Interviewer: The surface this nanobody covers is a mostly helical patch on a carboxymuconolactone decarboxylase-like domain-containing protein from Pseudomonadota, where glutamates sit among hydrophobic side chains.

The target sequence is: MEDLDHYEAIPEFNRLRNEVLWGDVWKQTELSLRDRSLVTCAILGALGKTSELEYHMGLGIENGLTPDELRGLVVQLAIYSGWPNGVAAAKAGLAIFKADSQKSE

The starting nanobody is: DVQLVESGGGLVQPGGSLRLSCAASGFLGDVNRMGWFRQAPGKEREFIGAIRWSDGSTYYAVSEKGRFTISRDNSKNTLYLQMNSLRPEDTAVYYCAASLFSYDYYTRPGFFNYWGQGTLVTVSS

Co-folded model of the target and the binder:
């Protein structure tokens, strides 16, 4: 199943995604790309959107978040949005955390 | 944006070999990996493998069984898939894909941000 199928099935949703979400909001400078990724991850984690959180944790790394910062996010989520949301967020970031723990050389 | 165009698909006999090409163009500065998927009729897209663009290291799905090799030509921004010892079950549409994500274990289709149109490979006697 391709991740973009649901966007392509709804042309206006896809247009808003391309033109407004990525083409406008993510290019605004009030938040750096890094900070915008962290805020996005926090919202997705608090709402329990685990698949979307996994995607945005990966993007956050590319936008300048570190694995340690994402570990801190998981802890913050557990405290402020509930322990199960923290568990789900930990699982969403697991590929990142395992790779970081190995400290590839 | 990134555009990907596959070529090299076609009809091949069992036991044969085929090399697929993927020409990449557009803004590639944020692309961290490029790779190959395939989709047989009635099946979901299957990850074959990817190459990290910065250092050329490769990561393959366990199921590919060593018959397929991914390589690149940085001077032409081209990705290759060498397929050997082809079998009828290898019949599929083969897709080139590019990913913004650097971690090897990000192998599901949703972690690849740009896709080619696909090239059909038919393995038939």
């Amino acid at each position: 199943m391709e991740d973009l199928d649901h966007y392509e099935a709804i042309p206006e949703f896809n247009r808003l995604r391309n033109e407004v979400l990525w083409g406008d909001v993510w290019k605004q400078t009030e938040l750096s790309l890094r900070d915008r990724s962290l805020v996005t991850c926090a919202i997705l984690g608090a709402l329990g959107k685990t698949s979307e959180l996994e995607y945005h944790m990966g993007l956050g790394i590319e936008n300048g978040l570190t694995p340690d910062e994402l570990r801190g996010l998981v802890v913050q989520l557990a405290i402020y949005s509930g322990w199960p949301n923290g568990v789900a967020a930990a699982k969403a970031g697991l590929a990142i955390f395992k790779a970081d723990s190995q400290k590839s050389e | 944006d990134v555009q990907l165009v596959e070529s090299g698909g076609g009809l091949v006999q069992p036991g044969g070999s085929l090399r697929l090409s993927c020409a990449a163009s557009g803004f590639l500065g944020d692309v961290n990996r490029m790779g190959w998927f395939r989709q047989a009729p009635g099946k979901e897209r299957e990850f074959i493998g990817a190459i990290r663009w910065s250092d050329g290291s490769t990561y393959y799905a366990v199921s590919e069984k060593g018959r397929f090799t991914i390589s690149r030509d940085n001077s032409k921004n081209t990705l290759y898939l060498q397929m050997n010892s082809l079998r009828p079950e290898d019949t599929a549409v083969y897709y080139c894909a590019a990913s913004l994500f650097s971690y090897d274990y990000y192998t599901r289709p949703g972690f690849f941000n740009y896709w080619g149109q696909g090239t059909l490979v038919t393995v038939s006697s």

How do they meet?

Designer: Mainly through the binder's CDR3 loop, which covers the target from Glu54 to Glu62 and around Ile96. Numbering is sequential along each chain, not an antibody scheme. All structures and binding changes here are computed predictions, not laboratory measurements. Each mutant is built from and compared with the best design so far, the reference.

Interviewer: What does Tyr105Leu do?

Designer: Tyr105, in CDR3, only grazes target Ala95. The mutant underperforms the starting design in silico. It has no reliable pose, so contacts cannot explain why.

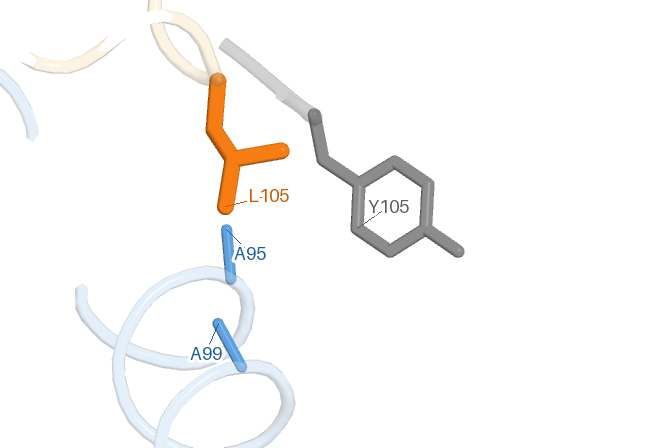
Tyr105Leu near target Ala95 and Ala99, with the old side chain gray, the new one orange and target residues blue. These views use one predicted model apiece and draw its polar contacts as dashes; the text goes by what most predictions agree on, which may be fewer bonds.

Interviewer: And Tyr106Leu/Asn113His, both in CDR3?

Designer: Tyr106 hydrogen-bonds to the backbone of target Glu54 and rests against Gly58, Ala95 and Ile96, while Asn113 hydrogen-bonds to target Tyr55. The pair outperforms in silico and becomes the reference. The pose shifts: Leu106 still meets Gly58 and Ile96, and His113 both bonds to and leans on Tyr55. Binder Phe101 and Tyr103 gain contact with target Glu62, and Tyr105 replaces Tyr103 against Ile96. Neither substitution can be credited alone.

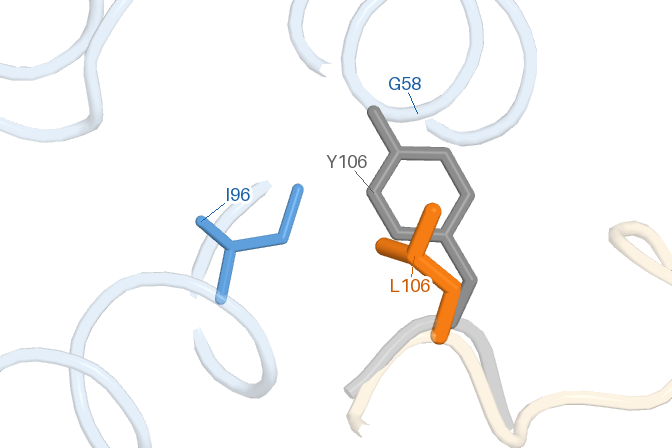
Tyr106Leu with target Gly58 and Ile96, the old binder laid onto the new pose.

Interviewer: What about Tyr105Phe?

Designer: Tyr105 now lies against target Ile61, Ile96 and Ala99. Removing its hydroxyl makes the mutant underperform badly in silico. No dependable pose emerges, leaving the cause unclear.

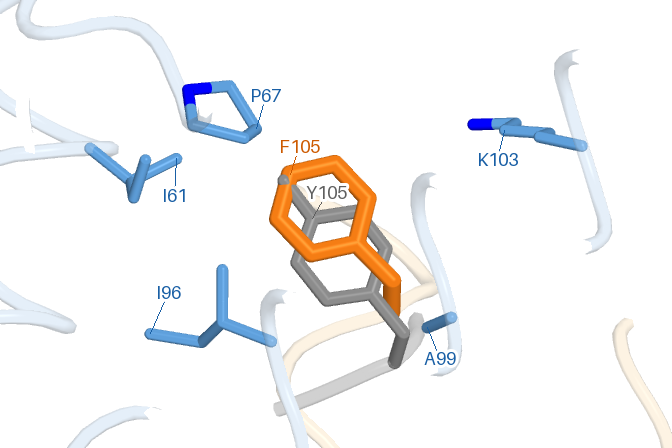
Tyr105Phe among target Ile61, Pro67, Ile96, Ala99 and Lys103.

Interviewer: How does Gly110Leu fare?

Designer: This CDR3 glycine just brushes target Met1 and Tyr55. Leucine outperforms it in silico and is carried forward. The new side chain settles against target Glu54 and Tyr55, probably covering surface that glycine leaves open.

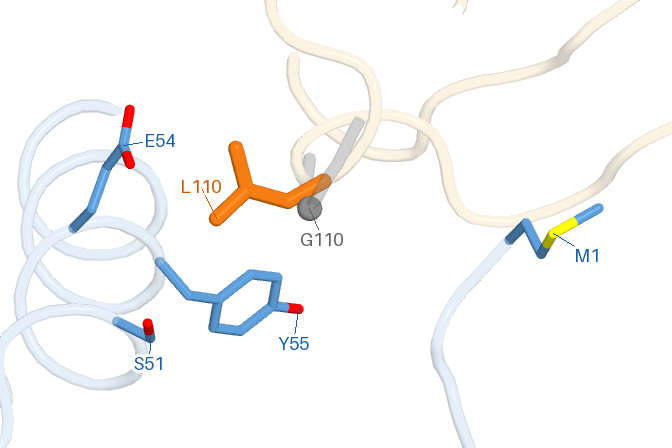
Gly110Leu beside target Met1, Ser51, Glu54 and Tyr55.

Interviewer: And Asn32Ser, in CDR1?

Designer: Asn32, initially hydrogen-bonded to target Glu62, only skims it in the reference. The mutant comes out about level and is not kept. Serine makes no lasting contact, suggesting this position now contributes little.

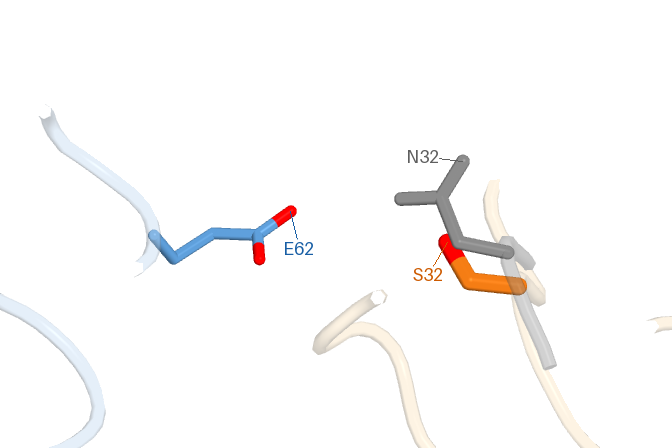
Asn32Ser near target Glu62.

Interviewer: What happens with Leu110Trp/Phe111Met?

Designer: Both original CDR3 residues press on target Glu54 and Tyr55, and Phe111 also reaches Gly58. In silico, the mutant underperforms by a wide margin, with no trustworthy pose. Tryptophan may be too bulky, or methionine a poor replacement for a flat ring, but the effects cannot be separated.

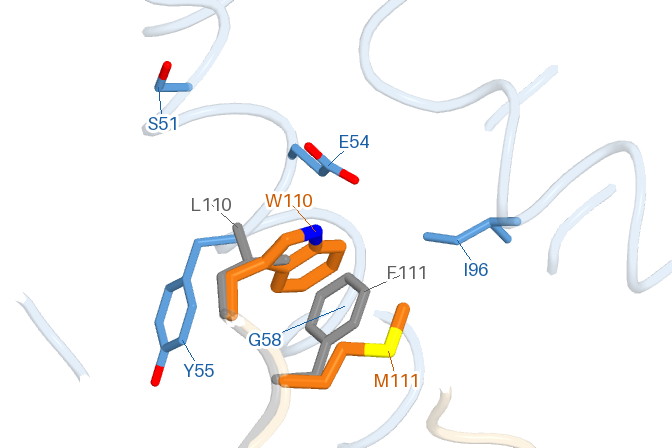
Leu110Trp/Phe111Met laid onto the earlier pose, with target Ser51, Glu54, Tyr55, Gly58 and Ile96.

Interviewer: What does Tyr105Leu do in the current reference?

Designer: Here Tyr105 contacts target Ile61, Ile96, Ala99 and Lys103. The mutant outperforms in silico and becomes the reference. Leucine retains only Ala99 and Lys103, so contacts alone do not explain the gain. Since the same substitution hurts the starting design, its value apparently depends on the surrounding loop and pose.

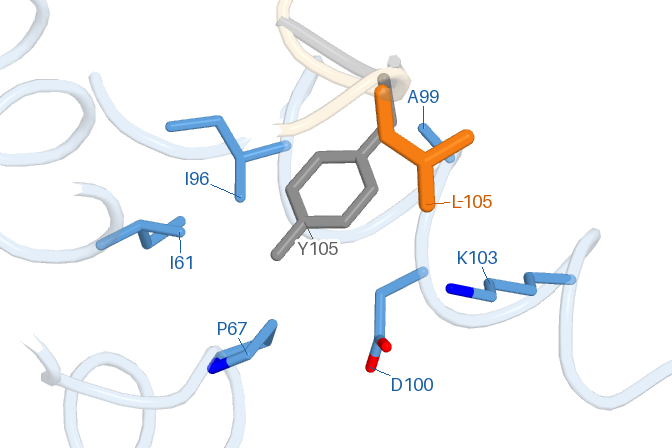
Tyr105Leu among target Ile61, Pro67, Ile96, Ala99, Asp100 and Lys103.

Interviewer: And Phe101Arg?

Designer: Phe101, in CDR3, lies across target Tyr55, Gly58, Leu59 and Glu62. Arginine underperforms severely in silico, and the binder cannot be placed with confidence. Gly58 has no side chain, which probably leaves a shallow hollow better suited to a nonpolar ring than to a charge.

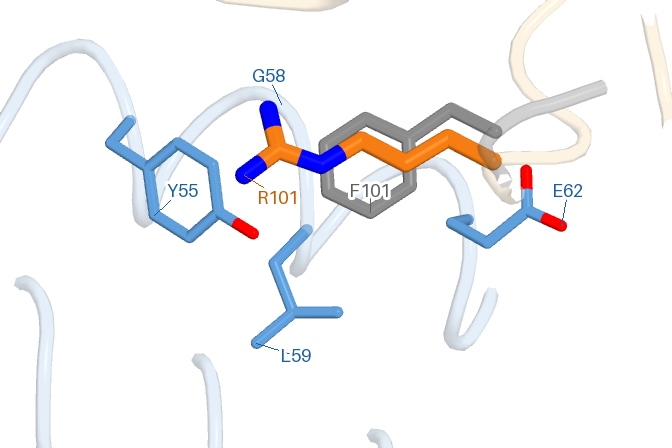
Phe101Arg laid onto the earlier pose, with target Tyr55, Gly58, Leu59 and Glu62.

Interviewer: How about Leu105Trp/Leu110Gly?

Designer: Leu105 touches target Ala99 and Lys103, and Leu110 covers target Glu54 and Tyr55. This combination greatly underperforms in silico and yields no convincing pose. Added bulk at one site, lost packing at the other, or both could be responsible.

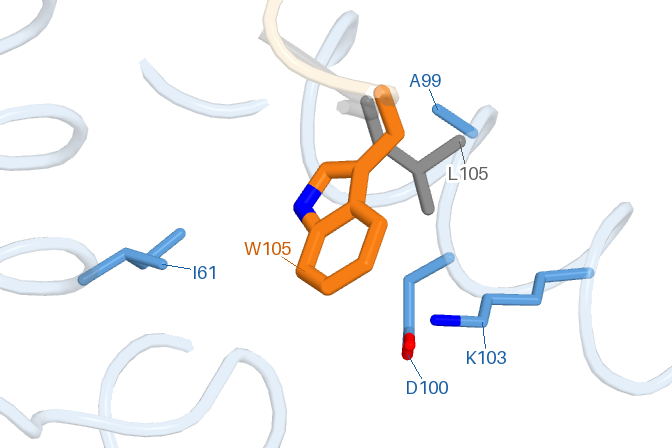
Leu105Trp laid onto the earlier pose, with target Ile61, Ala99, Asp100 and Lys103.

Interviewer: What comes of His113Met?

Designer: His113 hydrogen-bonds to target Tyr55 and rests against it. The mutant underperforms in silico. Methionine hardly reaches the tyrosine, suggesting that a polar ring serves better here than a flexible, nonpolar chain.

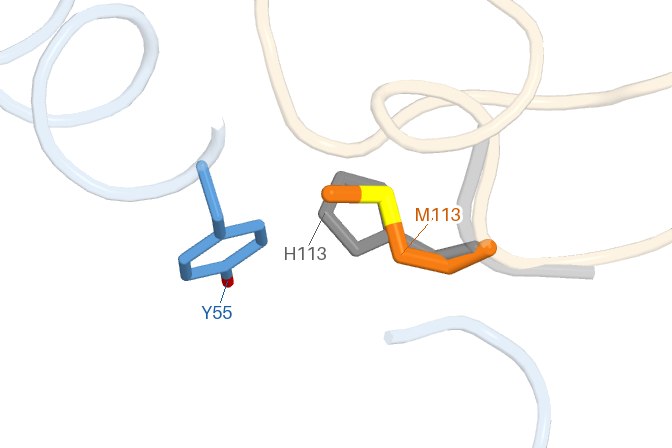
His113Met beside target Tyr55.

Interviewer: And Phe101Glu?

Designer: The ring still spans target Tyr55, Gly58, Leu59 and Glu62. Glutamate underperforms it heavily in silico, without a settled pose. Repulsion from Glu62 may contribute, but since both charges fare poorly, losing the hydrophobic ring is the likelier shared cause.

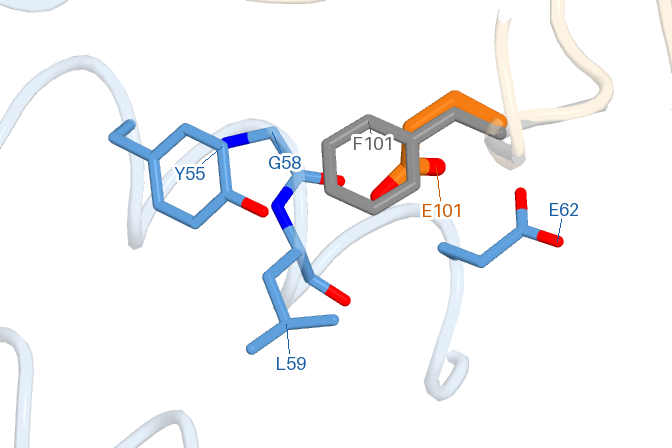
Phe101Glu laid onto the earlier pose, with target Tyr55, Gly58, Leu59 and Glu62.

Interviewer: What about Leu110Gly alone?

Designer: Leu110 sits against target Glu54 and Tyr55. The reversion underperforms sharply in silico. Glycine makes only glancing contact with target Met1, Glu2 and Tyr55, which supports the importance of leucine's packing. This loss could also account for Leu105Trp/Leu110Gly, so that tryptophan's effect remains unknown.

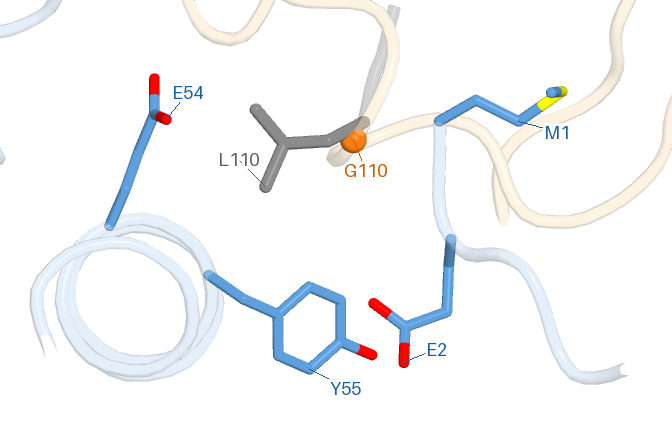
Leu110Gly near target Met1, Glu2, Glu54 and Tyr55.

Interviewer: How does Ser102Gln do?

Designer: Ser102, in CDR3, hydrogen-bonds to target Glu62 through both backbone and side chain. The prediction is essentially unchanged, and the reference stays. Glutamine keeps the backbone bond and trades the other for packing, so the backbone may be what matters.

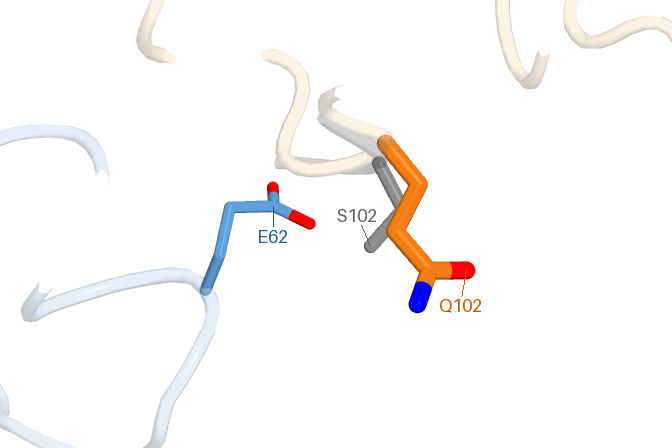
Ser102Gln beside target Glu62.

Interviewer: And its neighbor, Tyr103Ser?

Designer: Binder Tyr103 leans on target Ile61. In silico this mutant outperforms the reference and replaces it. Ser103 bonds through its backbone to target Glu62, while binder Leu105 gains target Pro67 and framework Trp115 gains target Met1. A smaller residue plausibly lets the loop settle closer.

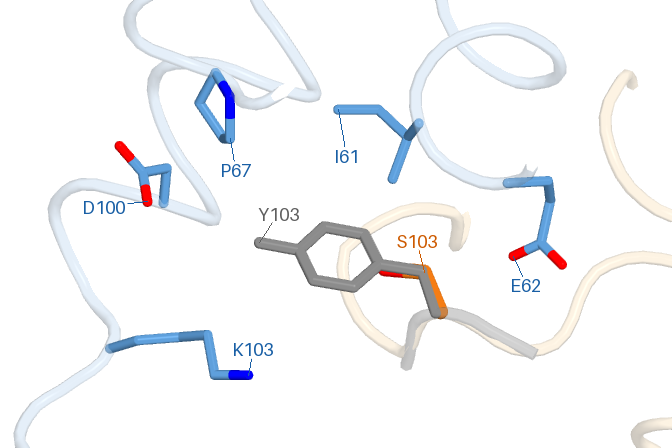
Tyr103Ser among target Ile61, Glu62, Pro67, Asp100 and Lys103.

Interviewer: What does Trp53Arg do, in CDR2?

Designer: Trp53 has no persistent contact with the target. The result is roughly a tie, so tryptophan stays. Arginine finds no partner either, which probably explains the indifference.

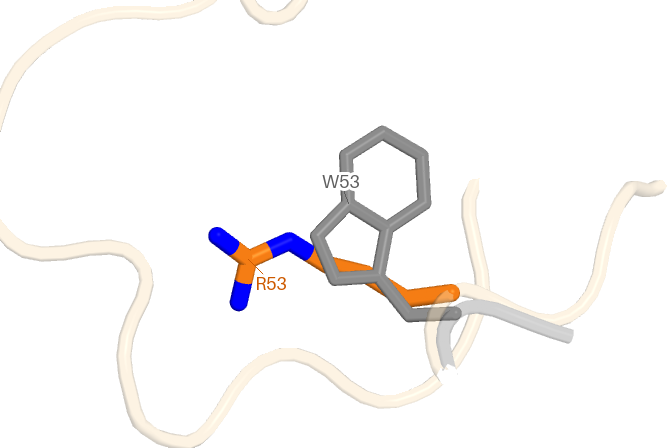
Trp53Arg, with no target residue close enough to draw.

Interviewer: And Leu100Asn?

Designer: Binder Leu100, in CDR3, lightly touches target Glu62. The mutant performs about as well as the reference and is not adopted. Asparagine's contact is equally faint, suggesting a peripheral position.

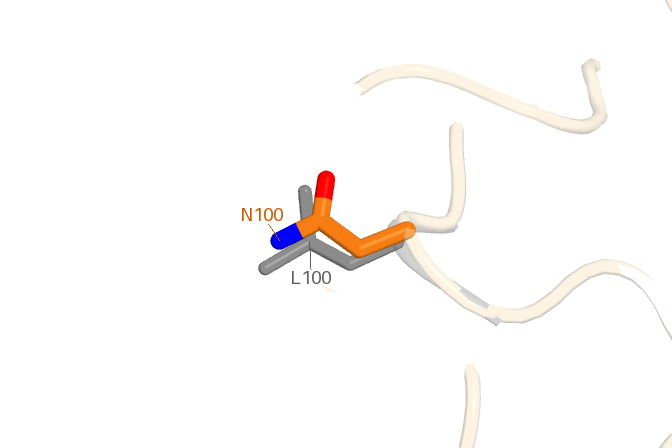
Leu100Asn, with no target residue near enough to show.

Interviewer: What about Ser102Lys?

Designer: Ser102 holds target Glu62 by backbone and side-chain hydrogen bonds. Predicted performance hardly moves, and serine remains. Lysine preserves the backbone bond but forms no salt bridge, and binder Phe101 loses contact with target Gly58. As with glutamine, the backbone bond seems sufficient.

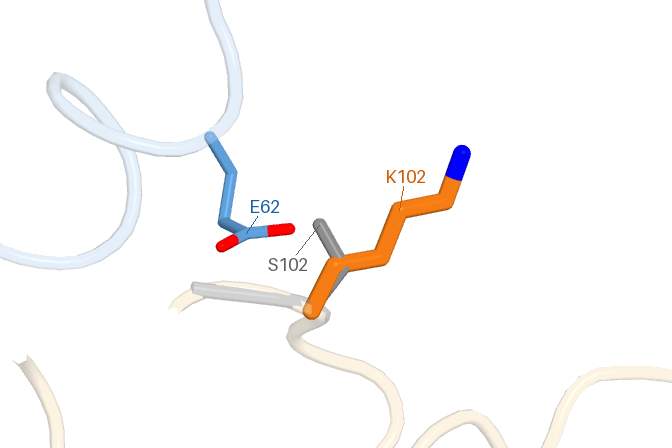
Ser102Lys beside target Glu62.

Interviewer: How does Ser103Trp/Arg108Leu fare?

Designer: Ser103 has its backbone bond to target Glu62, while Arg108, also in CDR3, forms a salt bridge with target Glu54 and touches Ala95. The mutant underperforms drastically in silico. Tryptophan reaches target Ile61, Pro67 and Ile96 but loses the backbone bond, and leucine keeps only Ala95. Binder Leu105 also leaves target Pro67 and Asp100, and binder Phe111 leaves Glu54. Crowding, the missing salt bridge, or both may be to blame.

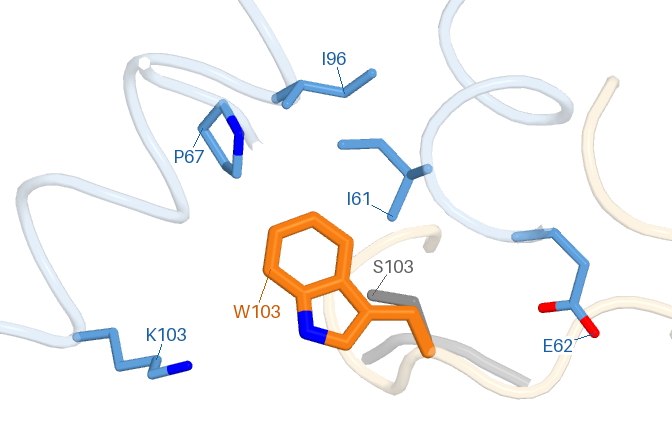
Ser103Trp among target Ile61, Glu62, Pro67, Ile96 and Lys103.

Interviewer: Which design is best overall?

Designer: Tyr103Ser/Tyr105Leu/Tyr106Leu/Gly110Leu/Asn113His, which far outperforms the start in silico and has a confidently predicted interface.

Its sequence is: DVQLVESGGGLVQPGGSLRLSCAASGFLGDVNRMGWFRQAPGKEREFIGAIRWSDGSTYYAVSEKGRFTISRDNSKNTLYLQMNSLRPEDTAVYYCAASLFSSDLLTRPLFFHYWGQGTLVTVSS

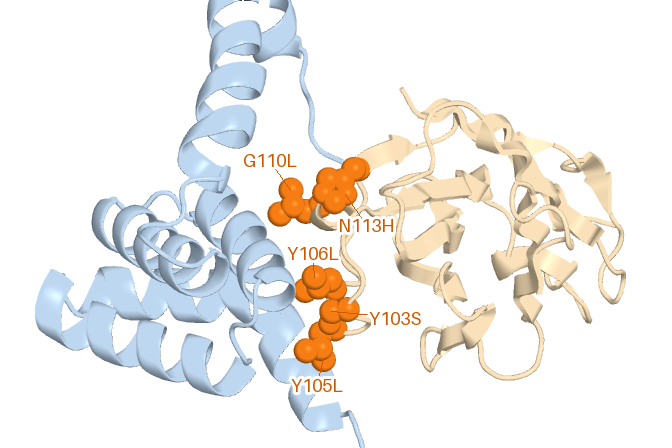
The final complex, with the target pale blue, the binder pale orange and side chains that differ from the start as orange spheres.

Interviewer: So what does this target want from a binder?

Designer: The predictions favor a CDR3 that covers the target helix around Tyr55 and Gly58 with hydrophobic side chains. The clearest support is for phenylalanine at binder position 101 and leucine at 110, with histidine preferred to methionine at 113, where it hydrogen-bonds to Tyr55. Binder Leu106 and Phe111 extend the packing and Arg108 pairs with target Glu54, though no mutant isolates these.

Target Glu62 is met by the binder's backbone at 102 and 103. The former tolerates different polar side chains, and the latter favors small serine over tyrosine. Leucine suits 105, but only in the remodeled loop, while the substitutions at binder positions 32, 53 and 100 matter little. The predictions argue against a charge at 101, glycine at 110 and phenylalanine at 105, and, more tentatively, against crowding this interface with tryptophan.